Student: The target is the glycine cleavage system H protein of Clostridium botulinum.

Its sequence is: MKVLNNLLYTGDHEWVRVEDNKAYIGISDCAQRMLSDIVFVELPEVDDEIAKGETFATIESVKAASDSYMPVSGTIVEINEELEDNPAALNEDPYGSWIAAIEMSDKSELEELIKPEVYEKICEELDKEA

The starting nanobody is: QVQLVESGGGVVQPGRSLRLSCAASGFTFSVYNMGWYRQAPGKQRELVARILPLGTVINYADSVKGRFTISRDNSKNTMYLQMNSLKPEDTAVYYCAAGALPSSEELVDHWGQGTQVTVSS

Where does it sit?

Tutor: It covers the target's Gly11 to His13, helical patches around Met34 and Leu126, and the strand from Ala64 to Tyr69. Numbering is sequential along each chain, not an antibody scheme. All structures and outcomes here are computed predictions rather than laboratory measurements.

Student: The first mutant changes binder leucine 54 to glycine, in CDR2. The leucine rests against target Ile114.

Tutor: It ranks about the same, so the starting design stays as the template, our best so far. The Ile114 contact disappears, suggesting it contributes little.

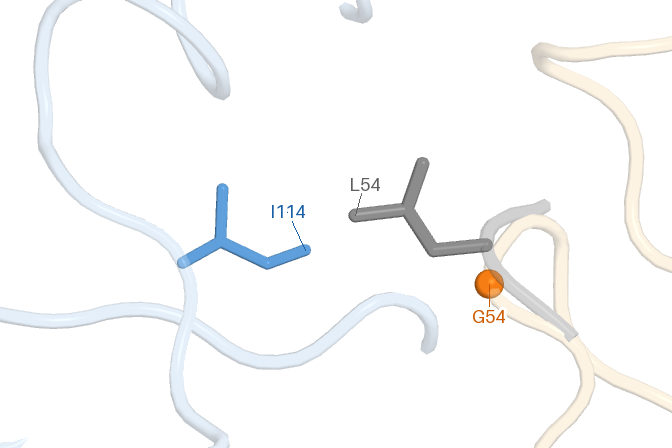
Leucine 54 to glycine near target Ile114, with the old side chain gray, the new orange and the target blue. In every panel, a dashed line is a polar contact in that particular model; the text follows the consensus of the predictions, so the two can differ.

Student: What about isoleucine 58 to serine, leucine 101 to phenylalanine and leucine 107 to aspartate? On the target, the first touches Tyr69, the second Ala31, Met34 and Leu35, and the third Ala64.

Tutor: This mutant ranks far worse and cannot be placed reliably. Putting a charge at a nonpolar contact may hurt, but no substitution is isolated.

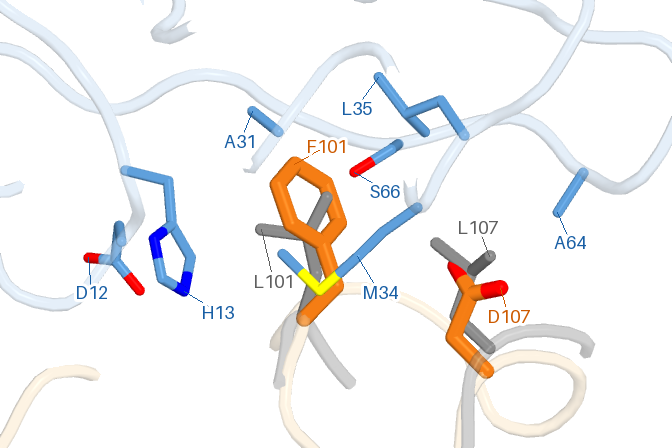
Leucine 101 to phenylalanine and leucine 107 to aspartate, with target Met34, Leu35 and Ala64.

Student: Next come valine 31 to lysine, tyrosine 32 to lysine and leucine 107 to valine. The two CDR1 residues lie along the target helix bearing Leu126, and the leucine meets target Ala64.

Tutor: Affinity is expected to fall sharply. The pose is too uncertain for contacts to explain why.

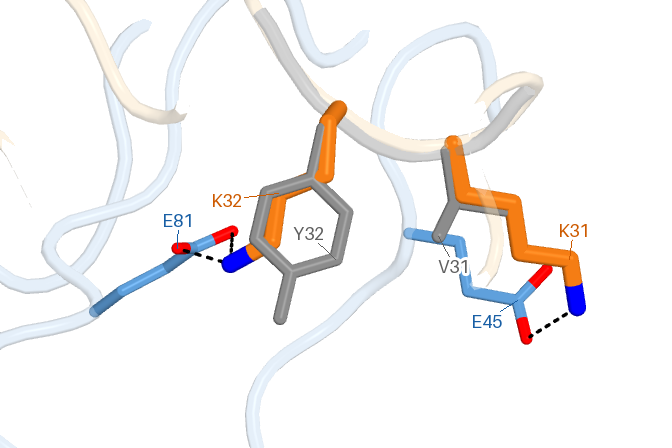
Valine 31 to lysine and tyrosine 32 to lysine, with the old binder overlaid on the new pose near target Glu45 and Glu81.

Student: Suppose leucine 54 to glycine, beside target Ile114, comes with glycine 55 to aspartate, which starts without a stable contact?

Tutor: That ranks worse. Neither new residue holds the target, and binder Asn33 loses hydrogen bonds to target Gly11 and Asp12. Since the first substitution alone is neutral, the aspartate probably causes the drop here.

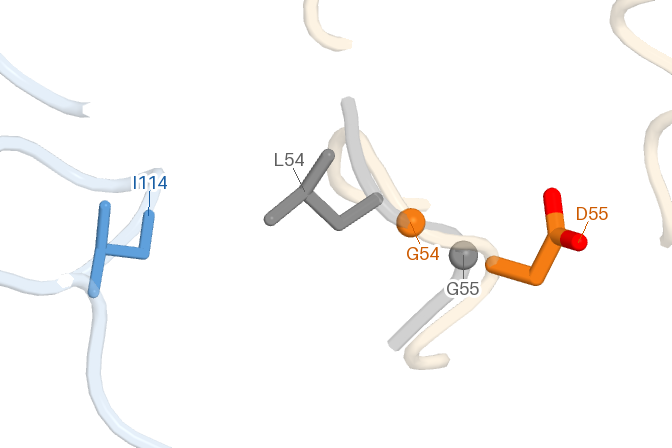
Leucine 54 to glycine and glycine 55 to aspartate, with target Ile114.

Student: In CDR3, what about leucine 101 to phenylalanine with proline 102 to methionine? The leucine touches target Ala31, Met34 and Leu35, while the proline has no regular partner.

Tutor: The pair is expected to enhance affinity and becomes the template. Binder Phe101 keeps those contacts and adds target His13, while Met102 finds no lasting partner. The larger ring plausibly fills this mostly hydrophobic patch better, although removing proline could also help the loop settle.

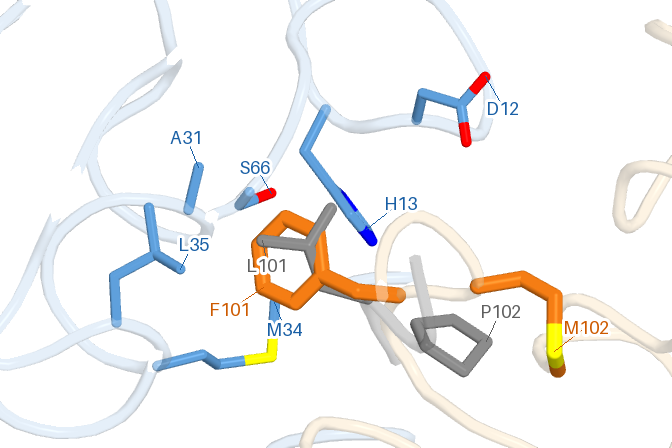
Leucine 101 to phenylalanine and proline 102 to methionine, with target His13, Ala31, Met34 and Leu35.

Student: How does leucine 54 to glycine, at the target Ile114 contact, fare on this template?

Tutor: The ranking hardly moves. Glycine again gives up that contact, which appears dispensable.

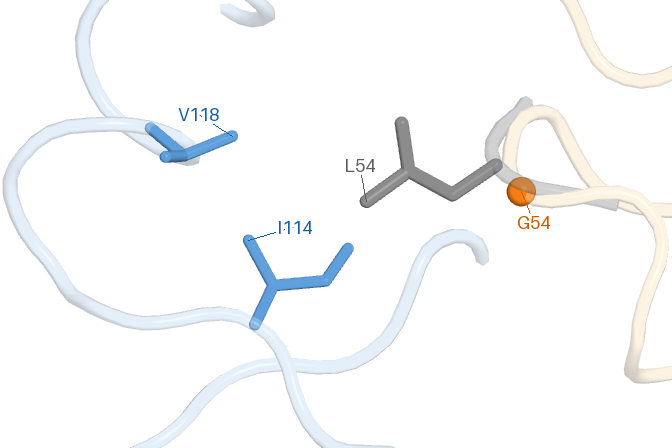
Leucine 54 to glycine, with target Ile114 and Val118.

Student: And glycine 55 to aspartate alone? That glycine still has no stable partner.

Tutor: It ranks worse. The aspartate finds none either, and binder Thr28, Tyr32 and Asn33 lose hydrogen bonds, though other contacts form. It may shift the loop without compensating.

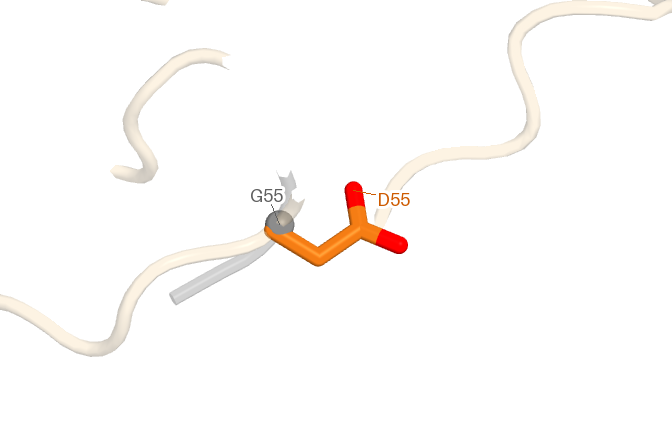
Glycine 55 to aspartate, with no target residue near enough to draw.

Student: Binder Arg50 makes a salt bridge with target Asp12 and leans on target Tyr69. What does arginine 50 to glutamine do?

Tutor: It ranks slightly better and is carried forward. Glutamine only grazes those residues, but binder Asn33 regains target Asp12, and binder Ile58 and Asn59 engage target Tyr69. These gains may offset the lost bridge.

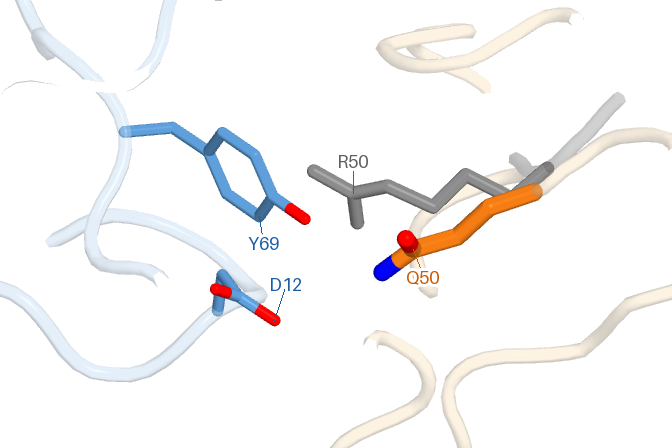
Arginine 50 to glutamine, with target Asp12 and Tyr69.

Student: Now take phenylalanine 27 to lysine, serine 103 to tryptophan and leucine 107 to phenylalanine. On the target, the first brushes Glu129, the second bonds to Asp67's backbone, and the third touches Leu35, Lys63, Ala64 and Ser66.

Tutor: A large loss of affinity is predicted. Binder Trp103 reaches target Tyr69 and Phe107 keeps most of the leucine's contacts, but CDR1 loses hydrogen bonds to target Glu125 and Glu129. The added bulk may displace the nanobody.

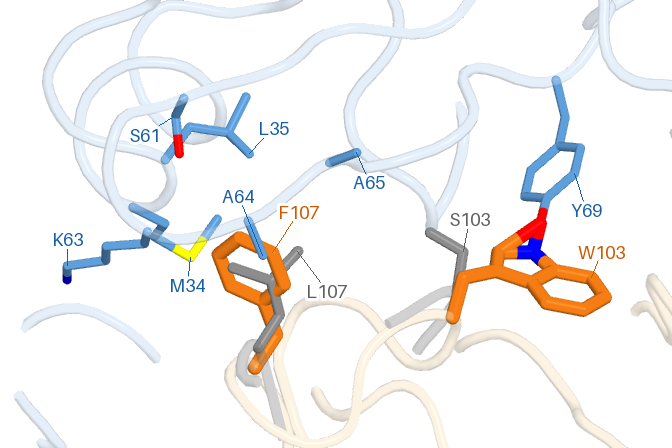
Leucine 107 to phenylalanine and serine 103 to tryptophan, with target Leu35, Lys63, Ala64 and Tyr69.

Student: What about glycine 55 to aspartate with isoleucine 58 to arginine? Only the isoleucine has a consistent contact, target Tyr69.

Tutor: There is no real change, so the template stays. Binder Arg58 leaves Tyr69 and Asp55 sits near the like-charged target Glu112. A new hydrogen bond from binder Gln50 to Tyr69 perhaps compensates.

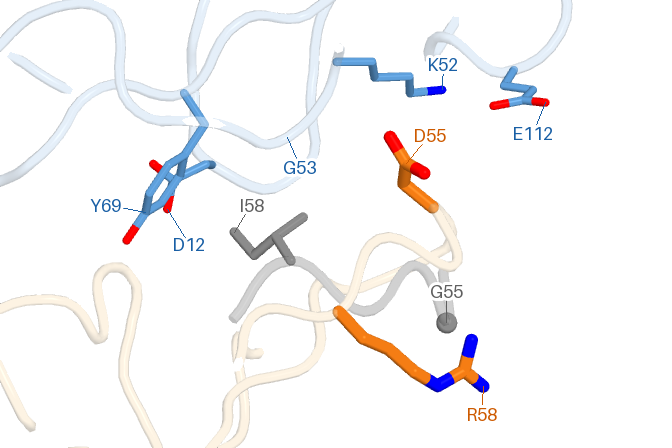
Isoleucine 58 to arginine and glycine 55 to aspartate, with target Tyr69 and Glu112.

Student: Consider tyrosine 32 to phenylalanine, glutamine 50 to arginine and phenylalanine 101 to lysine. The tyrosine meets target Leu126 and Glu129, the glutamine skims target Asp12 and Tyr69, and the phenylalanine occupies the Met34 patch.

Tutor: These are expected to reduce affinity. Binder Arg50 and Lys101 both form salt bridges with target Asp12, but position 101 loses target His13 and CDR1 loses hydrogen bonds to Glu129. Charge pairing apparently cannot make up the difference.

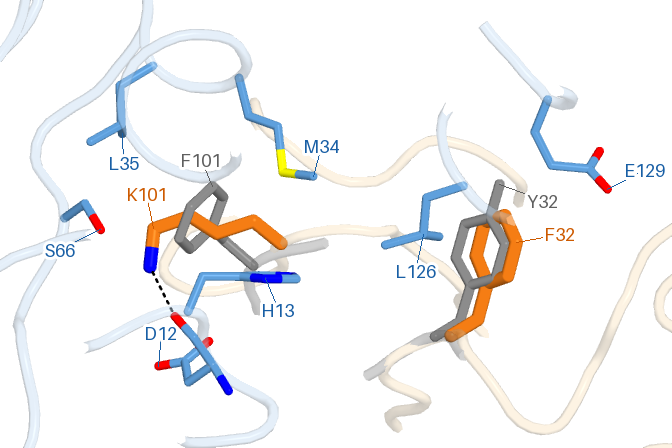
Phenylalanine 101 to lysine and tyrosine 32 to phenylalanine, with target Asp12, His13, Met34 and Glu129.

Student: And glutamine 50 to arginine, proline 53 to asparagine and glycine 55 to aspartate? The proline rests on target Gly11, while the others contribute little direct contact.

Tutor: This mutant ranks slightly better and becomes the template. Binder Arg50 recovers target Asp12 and Tyr69, Asn53 makes only glancing contacts, and Asp55 hydrogen-bonds to target Gly11's backbone. Removing proline may let the aspartate reach a partner, but the credit belongs to the combination.

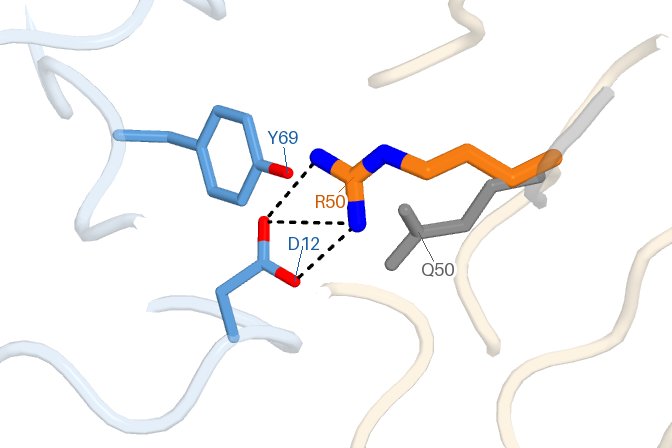
Glutamine 50 to arginine, with target Asp12 and Tyr69.

Student: What happens with leucine 107 to isoleucine? The leucine now touches target Ala64.

Tutor: It ranks far worse. Isoleucine contacts target Lys63 instead, and binder Ser104 loses its hydrogen bond to target Ala65's backbone. Hydrophobicity is similar, so branching nearer the backbone probably disturbs the fit.

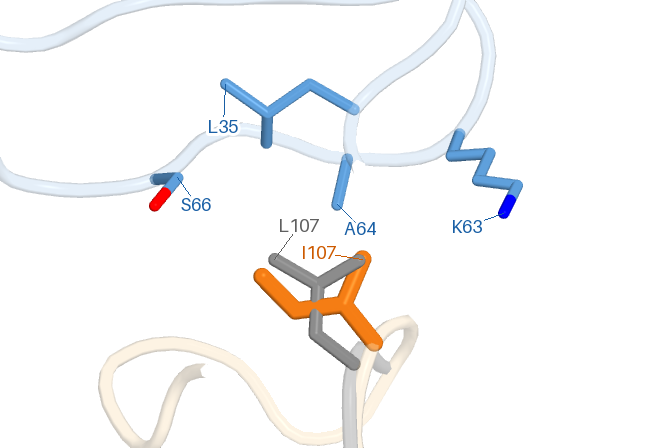
Leucine 107 to isoleucine, with target Lys63 and Ala64.

Student: Binder Ser103 hydrogen-bonds to target Ser66 and touches target Tyr69. How about serine 103 to lysine?

Tutor: That is expected to reduce affinity greatly. Lysine gains a salt bridge with target Glu14 and a bond to target Asp67's backbone, yet binder Arg50, Asn59 and Ala100 lose contacts. A long side chain here seems to unsettle the wider interface.

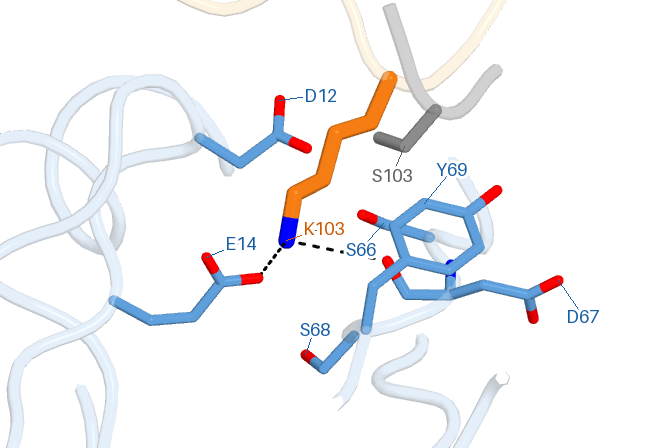
Serine 103 to lysine, with target Glu14, Ser66 and Asp67.

Student: Next are aspartate 55 to glycine, methionine 102 to alanine and serine 103 to arginine. The aspartate bonds to target Gly11, the methionine brushes target Tyr69, and the serine bonds to target Ser66.

Tutor: The mutant ranks far worse. Binder Arg103 pairs with target Asp12 and Glu14, and Ala102's backbone bonds to Asp12, but Arg50 loses its bridge and Gly55 has no partner. The arginines may compete for the same aspartate.

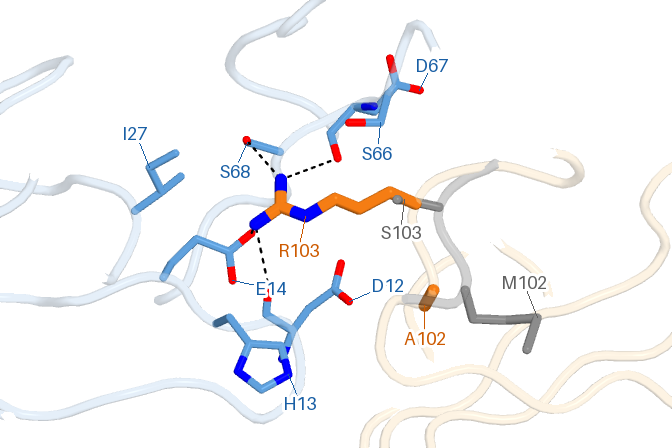
Serine 103 to arginine and methionine 102 to alanine, with target Asp12, Glu14 and Ser66.

Student: What of alanine 100 to glycine and phenylalanine 101 to threonine? The alanine touches target Met34 and Leu126, and the ring covers target His13, Ala31, Met34 and Leu35.

Tutor: Predicted affinity declines. Binder Gly100 keeps only a backbone hydrogen bond to target His13, and Thr101 reaches only Met34. The smaller residues probably leave the patch underfilled.

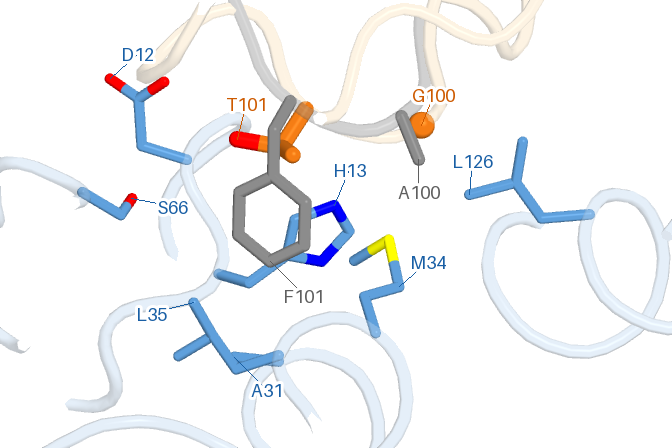
Phenylalanine 101 to threonine and alanine 100 to glycine, with target His13, Met34 and Leu126.

Student: And aspartate 55 to glycine, alanine 100 to proline and phenylalanine 101 to serine? The originals hold target Gly11 and that same patch.

Tutor: Together they rank far worse. Proline preserves alanine's contacts, but serine trades the patch for a hydrogen bond to target Asp12. Position 55's bond and binder Arg50's bridge also vanish, so the missing ring is likely only part of the cause.

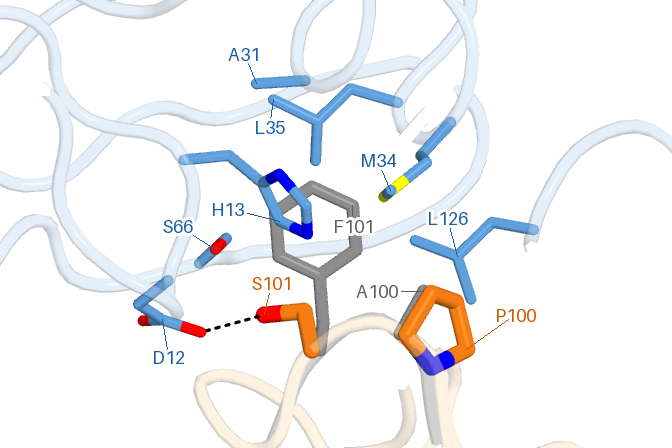
Alanine 100 to proline and phenylalanine 101 to serine, with target Asp12, His13 and Met34.

Student: How about phenylalanine 27 to histidine, leucine 52 to tyrosine and phenylalanine 101 to methionine? On the target, these respectively graze Glu129, touch Gly11 and Asp12, and cover the Met34 patch.

Tutor: Much weaker binding is predicted. Binder His27 and Tyr52 keep similar contacts, but Met101 misses target His13, and Thr28 and Val31 lose contacts with the target helix. Any of the substitutions could contribute.

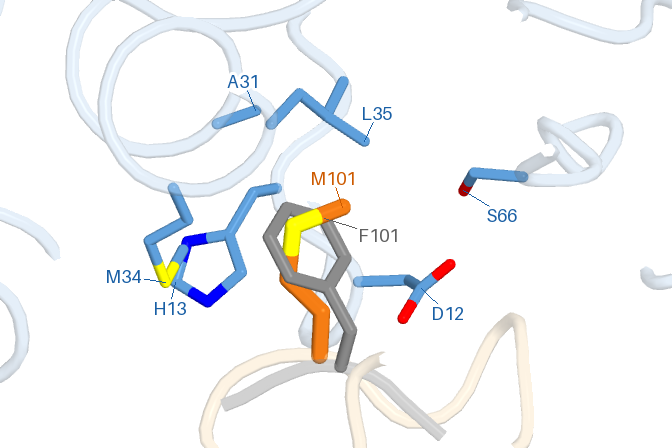
Phenylalanine 101 to methionine, with target His13, Ala31, Met34 and Leu35.

Student: Then there are tyrosine 32 to isoleucine, threonine 56 to tyrosine and leucine 107 to phenylalanine. Their target partners are Leu126 and Glu129 for the first, Glu112 for the second and Ala64 for the third.

Tutor: This ranks far worse. Binder Phe107 spreads across more of the target, but Ile32 scarcely reaches Leu126, Tyr56 loses Glu112, and Thr28 loses its hydrogen bonds. The weakened helix contacts may outweigh the added packing.

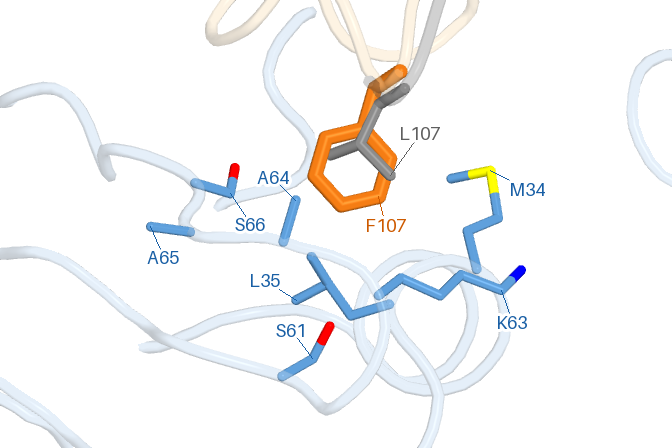
Leucine 107 to phenylalanine, with target Leu35, Lys63, Ala64 and Ser66.

Student: Which design is best overall?

Tutor: The one carrying proline 53 to asparagine, glycine 55 to aspartate, leucine 101 to phenylalanine and proline 102 to methionine, with Arg50 restored. It ranks far better than the start, and its interface is predicted with confidence.

Its sequence is: QVQLVESGGGVVQPGRSLRLSCAASGFTFSVYNMGWYRQAPGKQRELVARILNLDTVINYADSVKGRFTISRDNSKNTMYLQMNSLKPEDTAVYYCAAGAFMSSEELVDHWGQGTQVTVSS

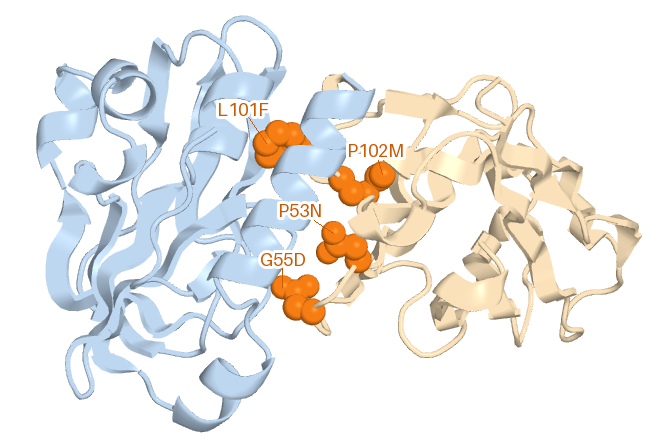
The final complex, with the target pale blue, the binder pale orange and the side chains that differ from the start as orange spheres.

Student: So what does this target want from a binder?

Tutor: In CDR3, the predictions favor an aromatic Phe101 against target His13, Ala31, Met34 and Leu35, with Ala100 beside it. They also favor a small, polar Ser103 by target Ser66 and leucine's particular shape at 107 by target Ala64. Single substitutions support these last two most directly.

In CDR1, they favor Val31 and Tyr32 against the target's Leu126 helix, with the hydroxyls of Thr28 and Tyr32 available to its glutamates, though that evidence comes from combined substitutions. In CDR2, Arg50 pairs with target Asp12, although glutamine serves in an earlier template, and Leu54 looks dispensable where tested. Asp55 is favored only alongside Asn53 and Arg50.

The predictions disfavor long or bulky residues at binder position 103, small or charged ones at 101, and replacing Leu107. A new salt bridge is no sign of improvement when existing contacts are lost along the way.